Researcher: The site on this target, a PqqD family protein from Hypericibacter adhaerens, poses a mixed chemical problem. Strands and a helix set oily side chains right beside charged and polar ones, so a binder has to cover the oil without stranding the charges. How might a three-helix minibinder of 71 residues manage both? Here are the two chains.
Target sequence: MFYRIPPNRVSHERLGDEVIIINLEKGAYYSGSGSAADLWTLLAAGASLDQLIDLLSRQYGLSAPEIRGDVERCIQSLIAADIIQPAGDGLSSAILVLPEAEERRWQAPGFDEYTDMWDLIKLDPIHDVDETGWPHAAPTAKL
Starting binder: SRKERIERYKRRAKELLYEARENGYSPDIISLALLALVFVRKLEEDDDDEIEESIEKLLDRAEELIEKYKQ

The predicted pose of the binder on its target:
């Protein structure tokens, strides 16, 4: 099974052992570190489910059965958040590599969700609206 | 100062958002500016050179894309 990141509405960037994912349509962003960041890096590079499990098991020194459940649960949560979609079979990735790390210790990968993204992108409350309201009401407060 | 650098990053990101929205530029520019703002929030909590370098990369990339559209 391969996965697709929806174009033009999901963006992401990795910083060290942390990845930030933005869903523009939902007005939410997500933070994952360690195993979550590694899982995402491989997934964004086009890894299939089996490739994710194989590479993560090797990088973390665990067997595939030890991590499969954790990987599958994380992927299902990302699908439920509309960050990735199942794309079927037959996709190929160019290169599946992870950044160097001093030590990798397995913890079940997970992502924290933040729904206050509109507070980050408020372009000056005083200029855009008086202090009693917003003309563009924060969408995360109404979802 | 650190406070001044943070305010400059916020201004750069917000100017990119205003310009991209006003001119109908690519969602990629909006996404880069938003990512930069998320990392600015992290920089406010932790004065980390790696975070600051990521902010600069994101903003530089967005500014480069805008210059491409102006041609």
């Amino acid at each position: 099974m391969f996965y697709r990141i929806p174009p033009n509405r999901v963006s992401h960037e990795r910083l060290g052992d942390e990845v930030i994912i933005i869903n523009l349509e939902k007005g939410a962003y997500y933070s994952g570190s360690g195993s979550a960041a590694d899982l995402w890096t491989l997934l964004a590079a086009g890894a299939s489910l089996d490739q994710l499990i194989d590479l993560l098991s090797r990088q973390y020194g665990l067997s595939a059965p030890e991590i499969r459940g954790d990987v599958e649960r994380c992927i299902q949560s990302l699908i439920a958040a509309d960050i990735i979609q199942p794309a079927g079979d037959g996709l190929s990735s160019a290169i599946l590599v992870l950044p160097e790390a001093e030590e990798r210790r397995w913890q079940a990968p997970g992502f924290d969700e933040y729904t206050d993204m509109w507070d980050l992108i408020k372009l000056d409350p005083i200029h855009d609206v008086d202090e009693t309201g917003w003309p563009h009401a924060a969408p995360t407060a109404k979802l | 100062s650190r406070k001044e650098r943070i305010e400059r990053y916020k201004r750069r990101a917000k100017e990119l958002l205003y310009e991209a929205r006003e001119n109908g530029y690519s969602p990629d520019i909006i996404s880069l500016a938003l990512l930069a703002l998320v990392f600015v929030r992290k920089l406010e909590e932790d004065d980390d050179d790696e975070i600051e370098e990521s902010i600069e990369k994101l903003l530089d990339r967005a500014e480069e894309l805008i210059e491409k559209y102006k041609q």

Modeller: Nothing here is measured in a lab: the structures are computed, and each effect is called from how well a structure prediction model scores the interface. Whether any design really binds is unknown. The starting binder is the first current lead, and the model can't place it on the target with any certainty.

Researcher: Characterise the effect of p.Phe39Asn plus p.Arg41Tyr, both in the binder's helix 2, on binding to the target.

Modeller: Binding is predicted to suffer, plainly, so the starting binder remains the current lead. Neither version sits in a trustworthy pose, so no contacts can explain the drop. Trading a large oily Phe for a small polar Asn may be part of it, but the edits come together.

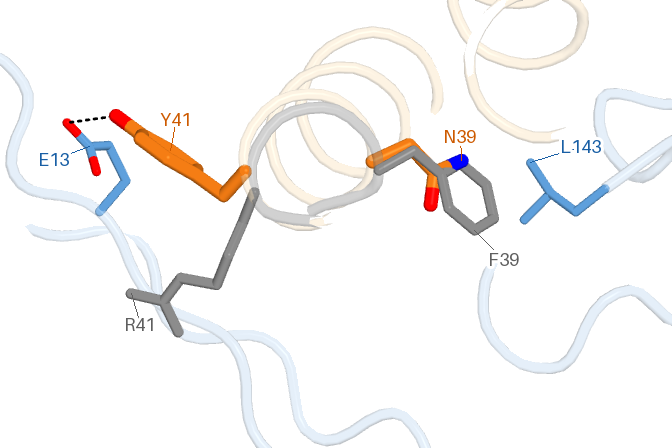
Close-up of p.Phe39Asn and p.Arg41Tyr, old side chains gray, new ones orange, target Glu13 and Leu143 blue, with the old binder laid onto the new pose. In every panel, a dashed line is a polar contact in that particular model; the text counts only contacts that most of the models share.

Researcher: With p.Pro27Ser in helix 2 and p.Ser54Met in helix 3, is binding to the target tightened or loosened?

Modeller: Tightened, the model predicts, and by a large margin; this design becomes the current lead. A clear pose now appears. The Ser27 side chain hydrogen-bonds to the backbone of target Asn8, and Met54 packs against target Glu13 and Leu15. Met probably helps by bringing oily bulk to Leu15, though the two edits can't be credited separately.

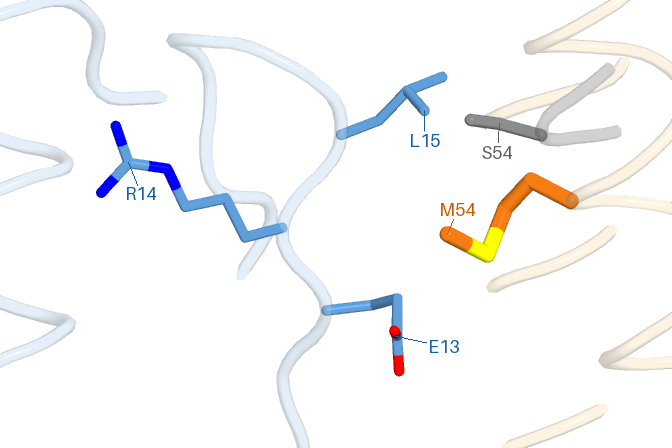
Close-up of p.Ser54Met with target Glu13, Arg14 and Leu15.

Researcher: Is p.Arg41Gln in helix 2, with p.Glu50Asn in helix 3, an upgrade over the current lead for binding?

Modeller: No, it's predicted to be a large downgrade, and the current lead stays. Arg41 hydrogen-bonds to target Tyr29, forms a salt bridge with Asp116 and packs on Leu120. Gln41 instead hydrogen-bonds to the backbone of Pro135. Residue 50 only grazes Leu15 either way, while binder Lys14 loses its salt bridge with target Asp124. Neutral Gln can't replace Arg's charge pairing, which may account for some of the loss.

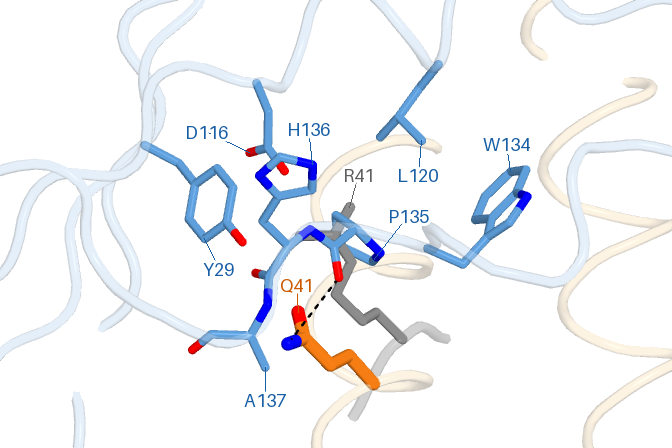
Close-up of p.Arg41Gln with target Tyr29, Asp116, Leu120, Trp134, Pro135, His136 and Ala137.

Researcher: Characterise the effect of p.Ser31Phe and p.Phe39Ala, both in helix 2, on binding to the target.

Modeller: Binding is predicted to suffer badly, and the current lead is kept. There, Ser31 hydrogen-bonds to target Ser11, and Phe39 packs on Glu13, Leu15 and Ile20. With both edits the pose is no longer reliable. Ala is probably too small to cover what Phe39 covers, but the pair doesn't show which edit does the damage.

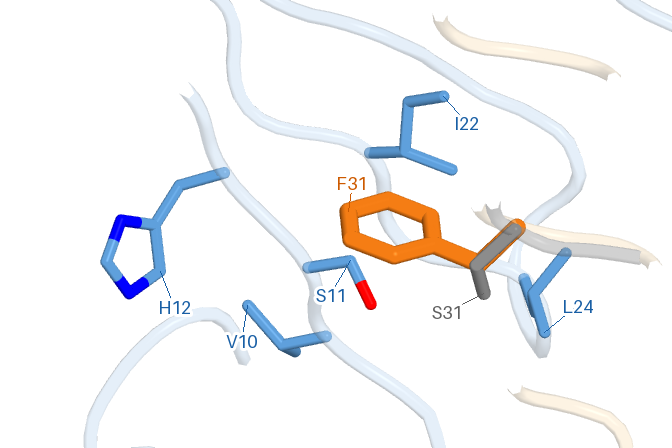
Close-up of p.Ser31Phe with target Val10, Ser11, His12, Ile22 and Leu24, the variant laid onto the earlier design's pose.

Researcher: With p.Val38Met and p.Phe39Met, neighbours in helix 2, is binding to the target tightened or loosened?

Modeller: Loosened, on the model's reading, and heavily; the current lead stands. Val38 packs on target Ile20 and Tyr29, beside Phe39 on Glu13, Leu15 and Ile20, and the new design has no dependable pose. Met is oily too, so oiliness alone seems not to be enough here; the missing aromatic ring at 39 may matter.

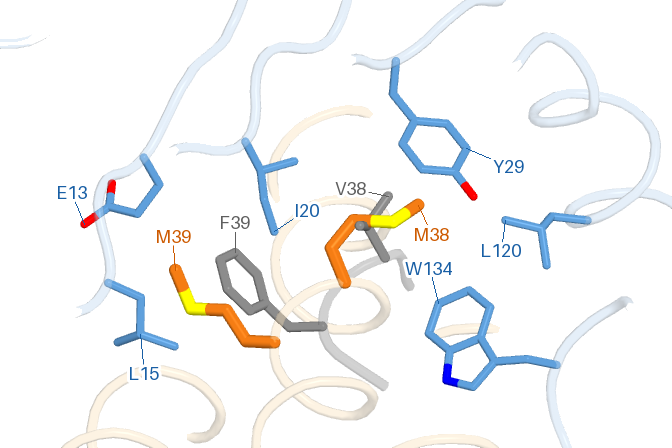
Close-up of p.Val38Met and p.Phe39Met with target Glu13, Leu15, Ile20, Tyr29, Leu120 and Trp134.

Researcher: Is p.Ile30Lys with p.Leu34Ala, again in helix 2, an upgrade over the current lead for binding?

Modeller: No, the prediction is a steep downgrade, and the current lead is unchanged. Ile30 makes only slight contact with target Leu24 and Trp118, whereas Leu34 packs on Met117 and Trp118. The edited design loses its clear pose. Shrinking Leu34 to Ala likely gives up oily cover, though the charge arriving at 30 could also hurt.

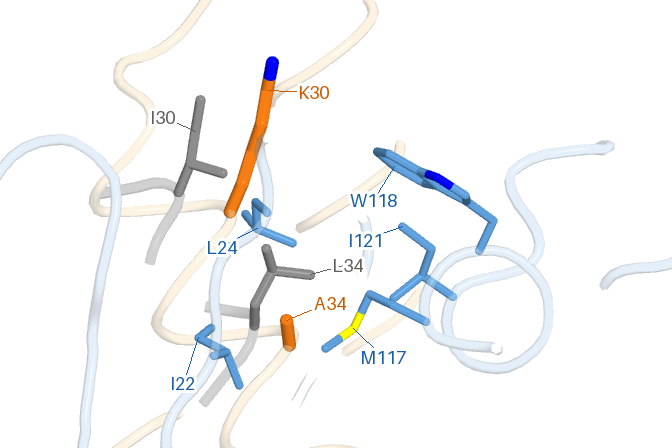
Close-up of p.Leu34Ala and p.Ile30Lys with target Ile22, Leu24, Met117, Trp118 and Ile121.

Researcher: Characterise the effect of p.Lys14Ile in helix 1 and p.Arg41Tyr in helix 2 on binding to the target.

Modeller: Binding is expected to suffer, plainly, and the current lead stays. Lys14 packs on target Ile121 and Asp124 and forms a salt bridge with Asp124; Ile14 has no lasting contact. Tyr41 gives up Tyr29, Asp116 and Leu120 to pack on Trp134 and Pro135. Both edits remove a positive charge that faces an acid, a likely joint cost.

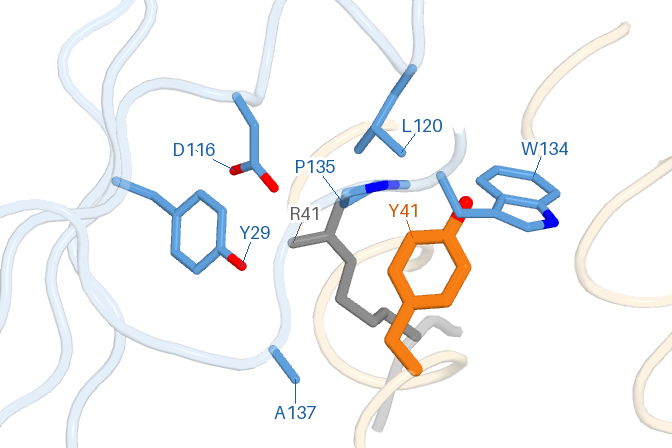
Close-up of p.Arg41Tyr with target Tyr29, Asp116, Leu120, Trp134, Pro135 and Ala137.

Researcher: With p.Arg21Lys in helix 1 and p.Ser31Pro in helix 2, is binding to the target tightened or loosened?

Modeller: Loosened, by the prediction, and severely, so the current lead holds. Arg21 has no lasting target contact to lose, while Ser31 has its hydrogen bond to target Ser11. The new design has no reliable pose. Proline tends to break helices, which makes p.Ser31Pro the likelier culprit, though nothing here tests it alone.

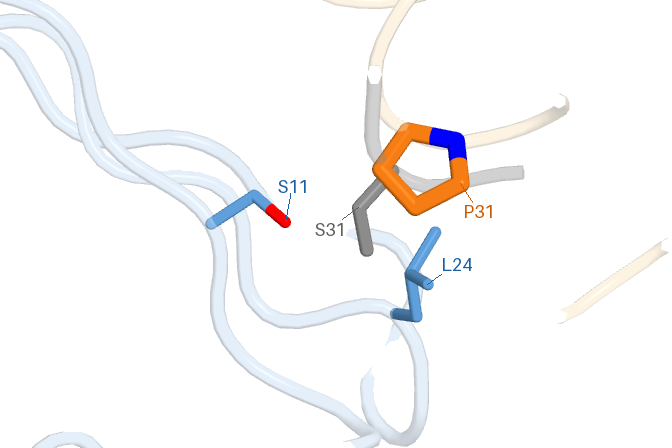
Close-up of p.Ser31Pro with target Ser11 and Leu24.

Researcher: Is p.Leu34Phe in helix 2, with p.Ile51Glu in helix 3, an upgrade over the current lead for binding?

Modeller: No, it's a plain downgrade as modelled, and the current lead remains. Phe34 actually touches more of the target: Leu24 and Ile121 as well as Met117 and Trp118. Glu51 still packs on Leu15, as Ile51 does, but a charged side chain probably suits that oily neighbour poorly. Elsewhere Phe39 loses Glu13 and binder Lys42 loses Ile20.

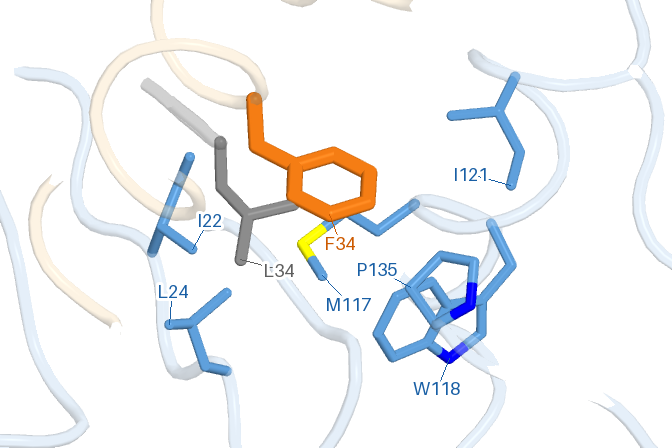
Close-up of p.Leu34Phe with target Ile22, Leu24, Met117, Trp118, Ile121 and Pro135.

Researcher: Characterise the effect of p.Ser31Gly and p.Phe39Tyr, both in helix 2, on binding to the target.

Modeller: Binding is predicted to improve, plainly, and this design becomes the current lead. Gly31 gives up the hydrogen bond to target Ser11 and only brushes Ser11, Ile22 and Leu24. Tyr39 keeps Phe's packing on Glu13, Leu15 and Ile20, presumably because it keeps the ring. Nearby, Leu35 now packs on Ser11, and Lys14 swaps its Asp124 salt bridge for a hydrogen bond to the backbone of Lys122 and packing on Leu123. Leu34 loses Trp118. The gain can't be divided between the edits.

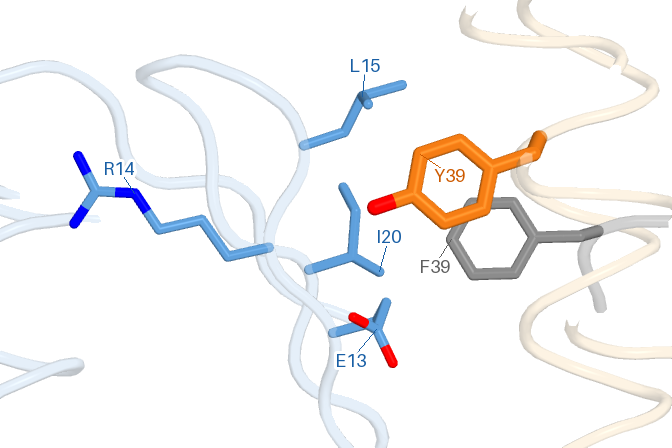
Close-up of p.Phe39Tyr with target Glu13, Arg14, Leu15 and Ile20.

Researcher: With p.Tyr18Asn in helix 1 and p.Tyr39Ile in helix 2, is binding to the target tightened or loosened?

Modeller: Loosened, the model suggests, and by a lot; the current lead is retained. Tyr18 packs on target Leu123, and Asn18 finds no lasting contact. Ile39 only skims Leu15 and Ile20 and loses Glu13. The pose shifts as well, costing Leu37 its packing on Leu120. Ile is oily but smaller than Tyr and has no ring, which may be why it covers this patch less well.

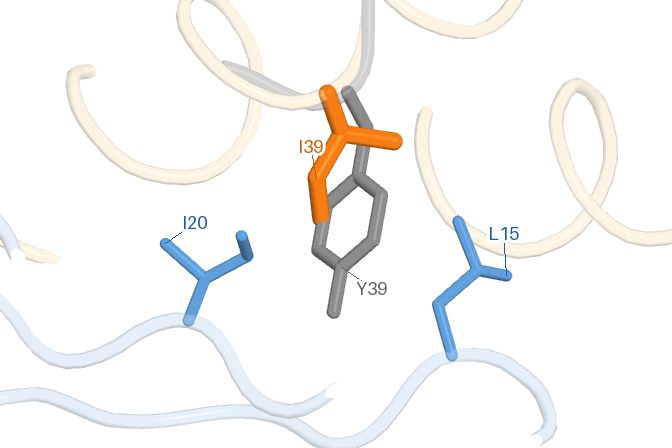
Close-up of p.Tyr39Ile with target Leu15 and Ile20, the old binder laid onto the new pose.

Researcher: Is p.Tyr18Ala in helix 1, with p.Ile51Val in helix 3, an upgrade over the current lead for binding?

Modeller: Yes, it's a plain upgrade by prediction, and it becomes the current lead. The contacts don't explain why. Ala18 loses Tyr18's packing on target Leu123, and Val51 simply keeps Ile51's packing on Leu15. What can be said is that Tyr18 seems dispensable in this pairing, and that a slightly smaller oily residue is accepted at 51.

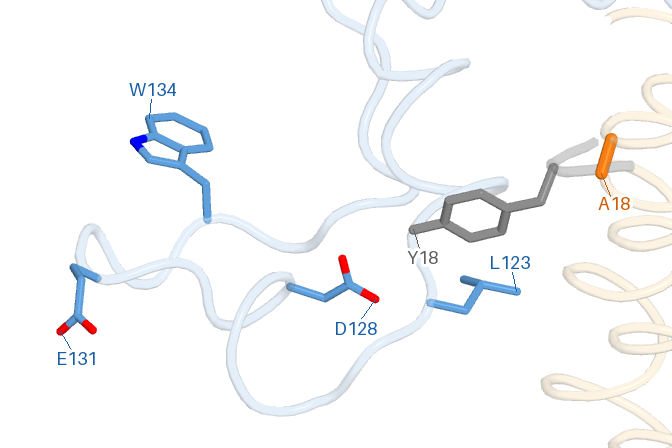
Close-up of p.Tyr18Ala with target Leu123, Asp128, Glu131 and Trp134.

Researcher: Characterise the effect of p.Arg41Lys in helix 2 and p.Glu50Asp in helix 3 on binding to the target.

Modeller: Binding is predicted to suffer greatly, so the current lead stays. Lys41 keeps the hydrogen bond to target Tyr29 and the packing on Leu120, but loses the Asp116 salt bridge and Ala137. Lys has the same charge on a differently shaped end, which may not serve Asp116 as well. Residue 50 grazes Leu15 before and after. Binder Arg61 gains a salt bridge with Glu13, while Tyr39 loses its contact there.

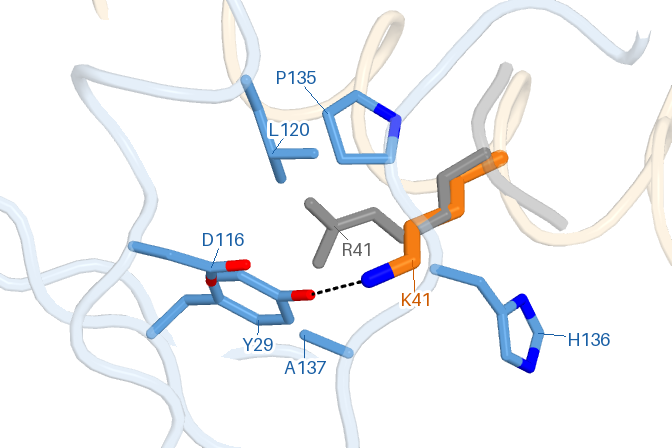
Close-up of p.Arg41Lys with target Tyr29, Asp116, Leu120, Pro135, His136 and Ala137.

Researcher: With p.Leu37Ala and p.Tyr39Arg, both in helix 2, is binding to the target tightened or loosened?

Modeller: Loosened, in the model's view, and strongly; the current lead is kept. Leu37 packs on target Leu120 and Ile121, but Ala37 just grazes Tyr29 and Met117. Arg39 trades Glu13, Leu15 and Ile20 for a salt bridge with Glu18, in a different pose. One new charge pair probably doesn't repay the oily cover lost at both positions.

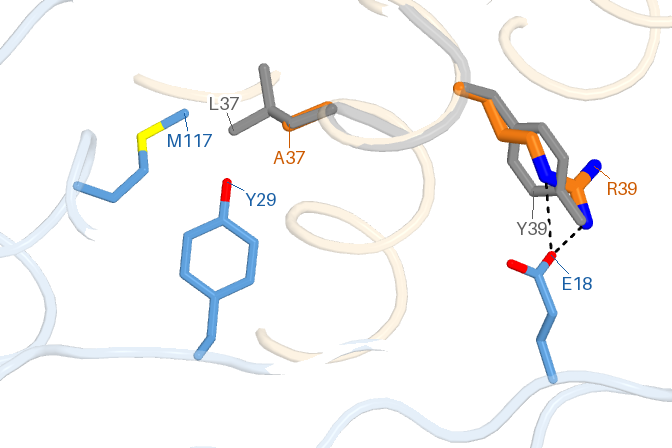
Close-up of p.Tyr39Arg and p.Leu37Ala with target Glu18, Tyr29 and Met117, the old binder laid onto the new pose.

Researcher: Is p.Leu17Met in helix 1, with p.Leu37Glu in helix 2, an upgrade over the current lead for binding?

Modeller: No, a large downgrade is predicted, and the current lead stands. Leu17 packs on target Ile121, while Met17 only brushes Val129. Glu37 has no lasting contact where Leu37 had Leu120 and Ile121. The pose shifts, and Leu34 loses Met117. A charged Glu is a likely misfit against those oily helix residues.

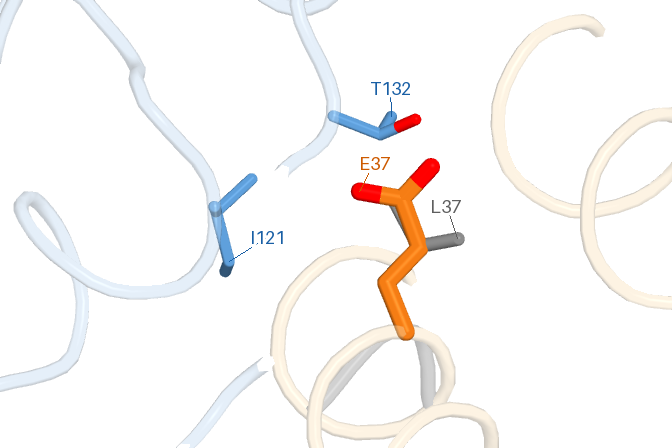
Close-up of p.Leu37Glu with target Ile121 and Thr132, the old binder laid onto the new pose.

Researcher: Characterise the effect of p.Leu34Met and p.Arg41Leu, both in helix 2, on binding to the target.

Modeller: Binding is predicted to be essentially unaltered, and the current lead is retained. Met34 keeps target Met117 and Ile121 and adds Trp118. Leu41 loses Tyr29, Asp116 and Ala137, but still packs on Leu120 and picks up Trp134. Oily contact may offset the lost charge pairing, or Met34 may compensate; the pair can't settle it.

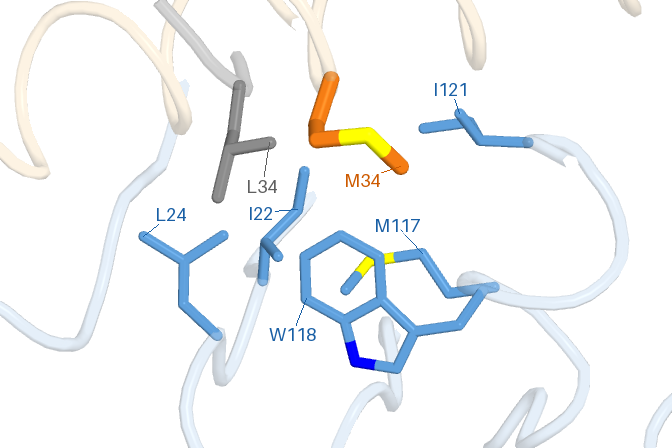
Close-up of p.Leu34Met with target Ile22, Leu24, Met117, Trp118 and Ile121.

Researcher: With p.Leu37Asn and p.Arg41Ala, both in helix 2, is binding to the target tightened or loosened?

Modeller: Loosened, by the model's estimate, and drastically, so the current lead holds. The design loses its clear pose, and with it Leu37's packing on target Leu120 and Ile121 and all of Arg41's contacts, from Tyr29 and Asp116 to Leu120 and Ala137. Polar Asn and small Ala probably leave the oily helix residues poorly covered.

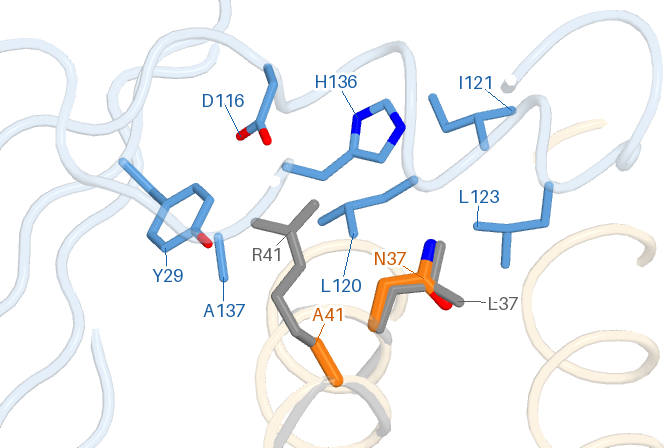
Close-up of p.Arg41Ala and p.Leu37Asn with target Tyr29, Asp116, Leu120, Ile121, Leu123, His136 and Ala137, the variant laid onto the earlier design's pose.

Researcher: Is p.Leu34Tyr in helix 2, with p.Met54Ser in helix 3, an upgrade over the current lead for binding?

Modeller: No, it's a plain downgrade on prediction, and the current lead is unchanged. Tyr34 holds target Met117 and Ile121 and adds Trp118. Ser54, though, merely grazes Leu15 and loses Glu13, probably because it is small and polar. New contacts to Glu13 from binder Lys57 and Leu58 don't make up the difference.

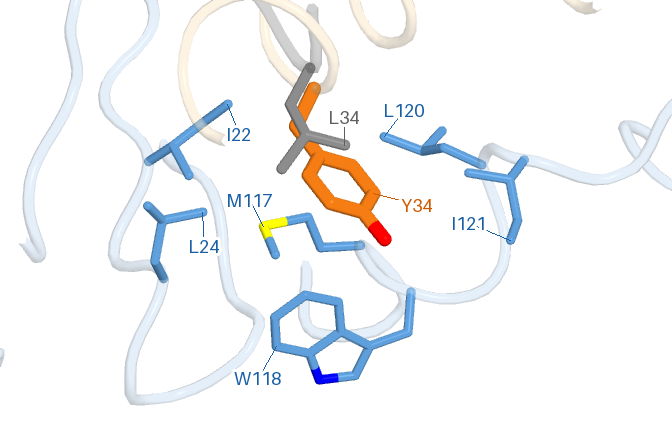
Close-up of p.Leu34Tyr with target Ile22, Leu24, Met117, Trp118, Leu120 and Ile121.

Researcher: Which design is the overall best, then?

Modeller: It's the one completed by p.Tyr18Ala and p.Ile51Val, which also carries p.Pro27Ser, p.Ser54Met, p.Ser31Gly and p.Phe39Tyr. It is predicted to be far better than the starting binder, with a confident interface.
Final binder: SRKERIERYKRRAKELLAEARENGYSSDIIGLALLALVYVRKLEEDDDDEVEEMIEKLLDRAEELIEKYKQ

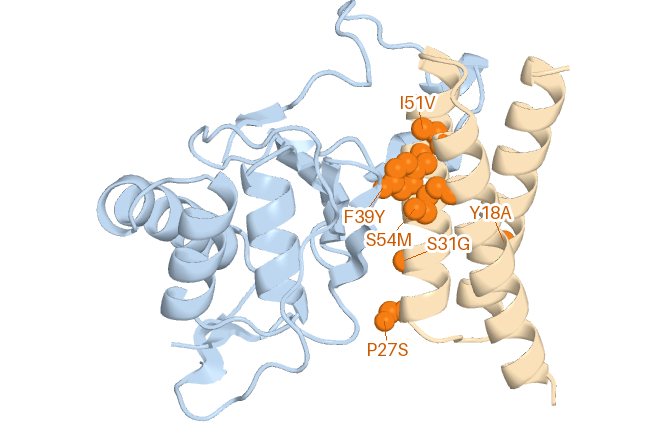
The whole final complex, target pale blue and binder pale orange, with side chains that differ from the start as orange spheres.

Researcher: What does this target want from a binder?

Modeller: The predictions favor an oily helix 2 with a few well-placed polar groups. Position 39 wants an aromatic, Phe or Tyr, over target Glu13, Leu15 and Ile20; designs with Ala, Met, Ile or Arg there all fall far behind. Position 37 wants Leu against Leu120 and Ile121, not Ala, Asn or Glu. Position 34 does well with Leu and seems to accept Met; Ala, Phe and Tyr appear only in weaker designs.

Arg is the safest choice at 41, meeting Tyr29, Asp116 and Leu120. Gln, Lys, Ala and Tyr all come with losses, yet Leu breaks even alongside Met34, so the charge isn't proven essential. Lys42 adds a salt bridge with Glu18.

Around these, Leu35 and Val38 cover the strands, Leu17 reaches Ile121, and Ser27 bonds to the backbone of Asn8. In helix 3, Met54 and Val or Ile at 51 suit Leu15. Position 31 is best kept small, as Gly or Ser, and Pro or Phe avoided. Since every edit was tried as part of a pair, these are leanings for each position, not isolated effects.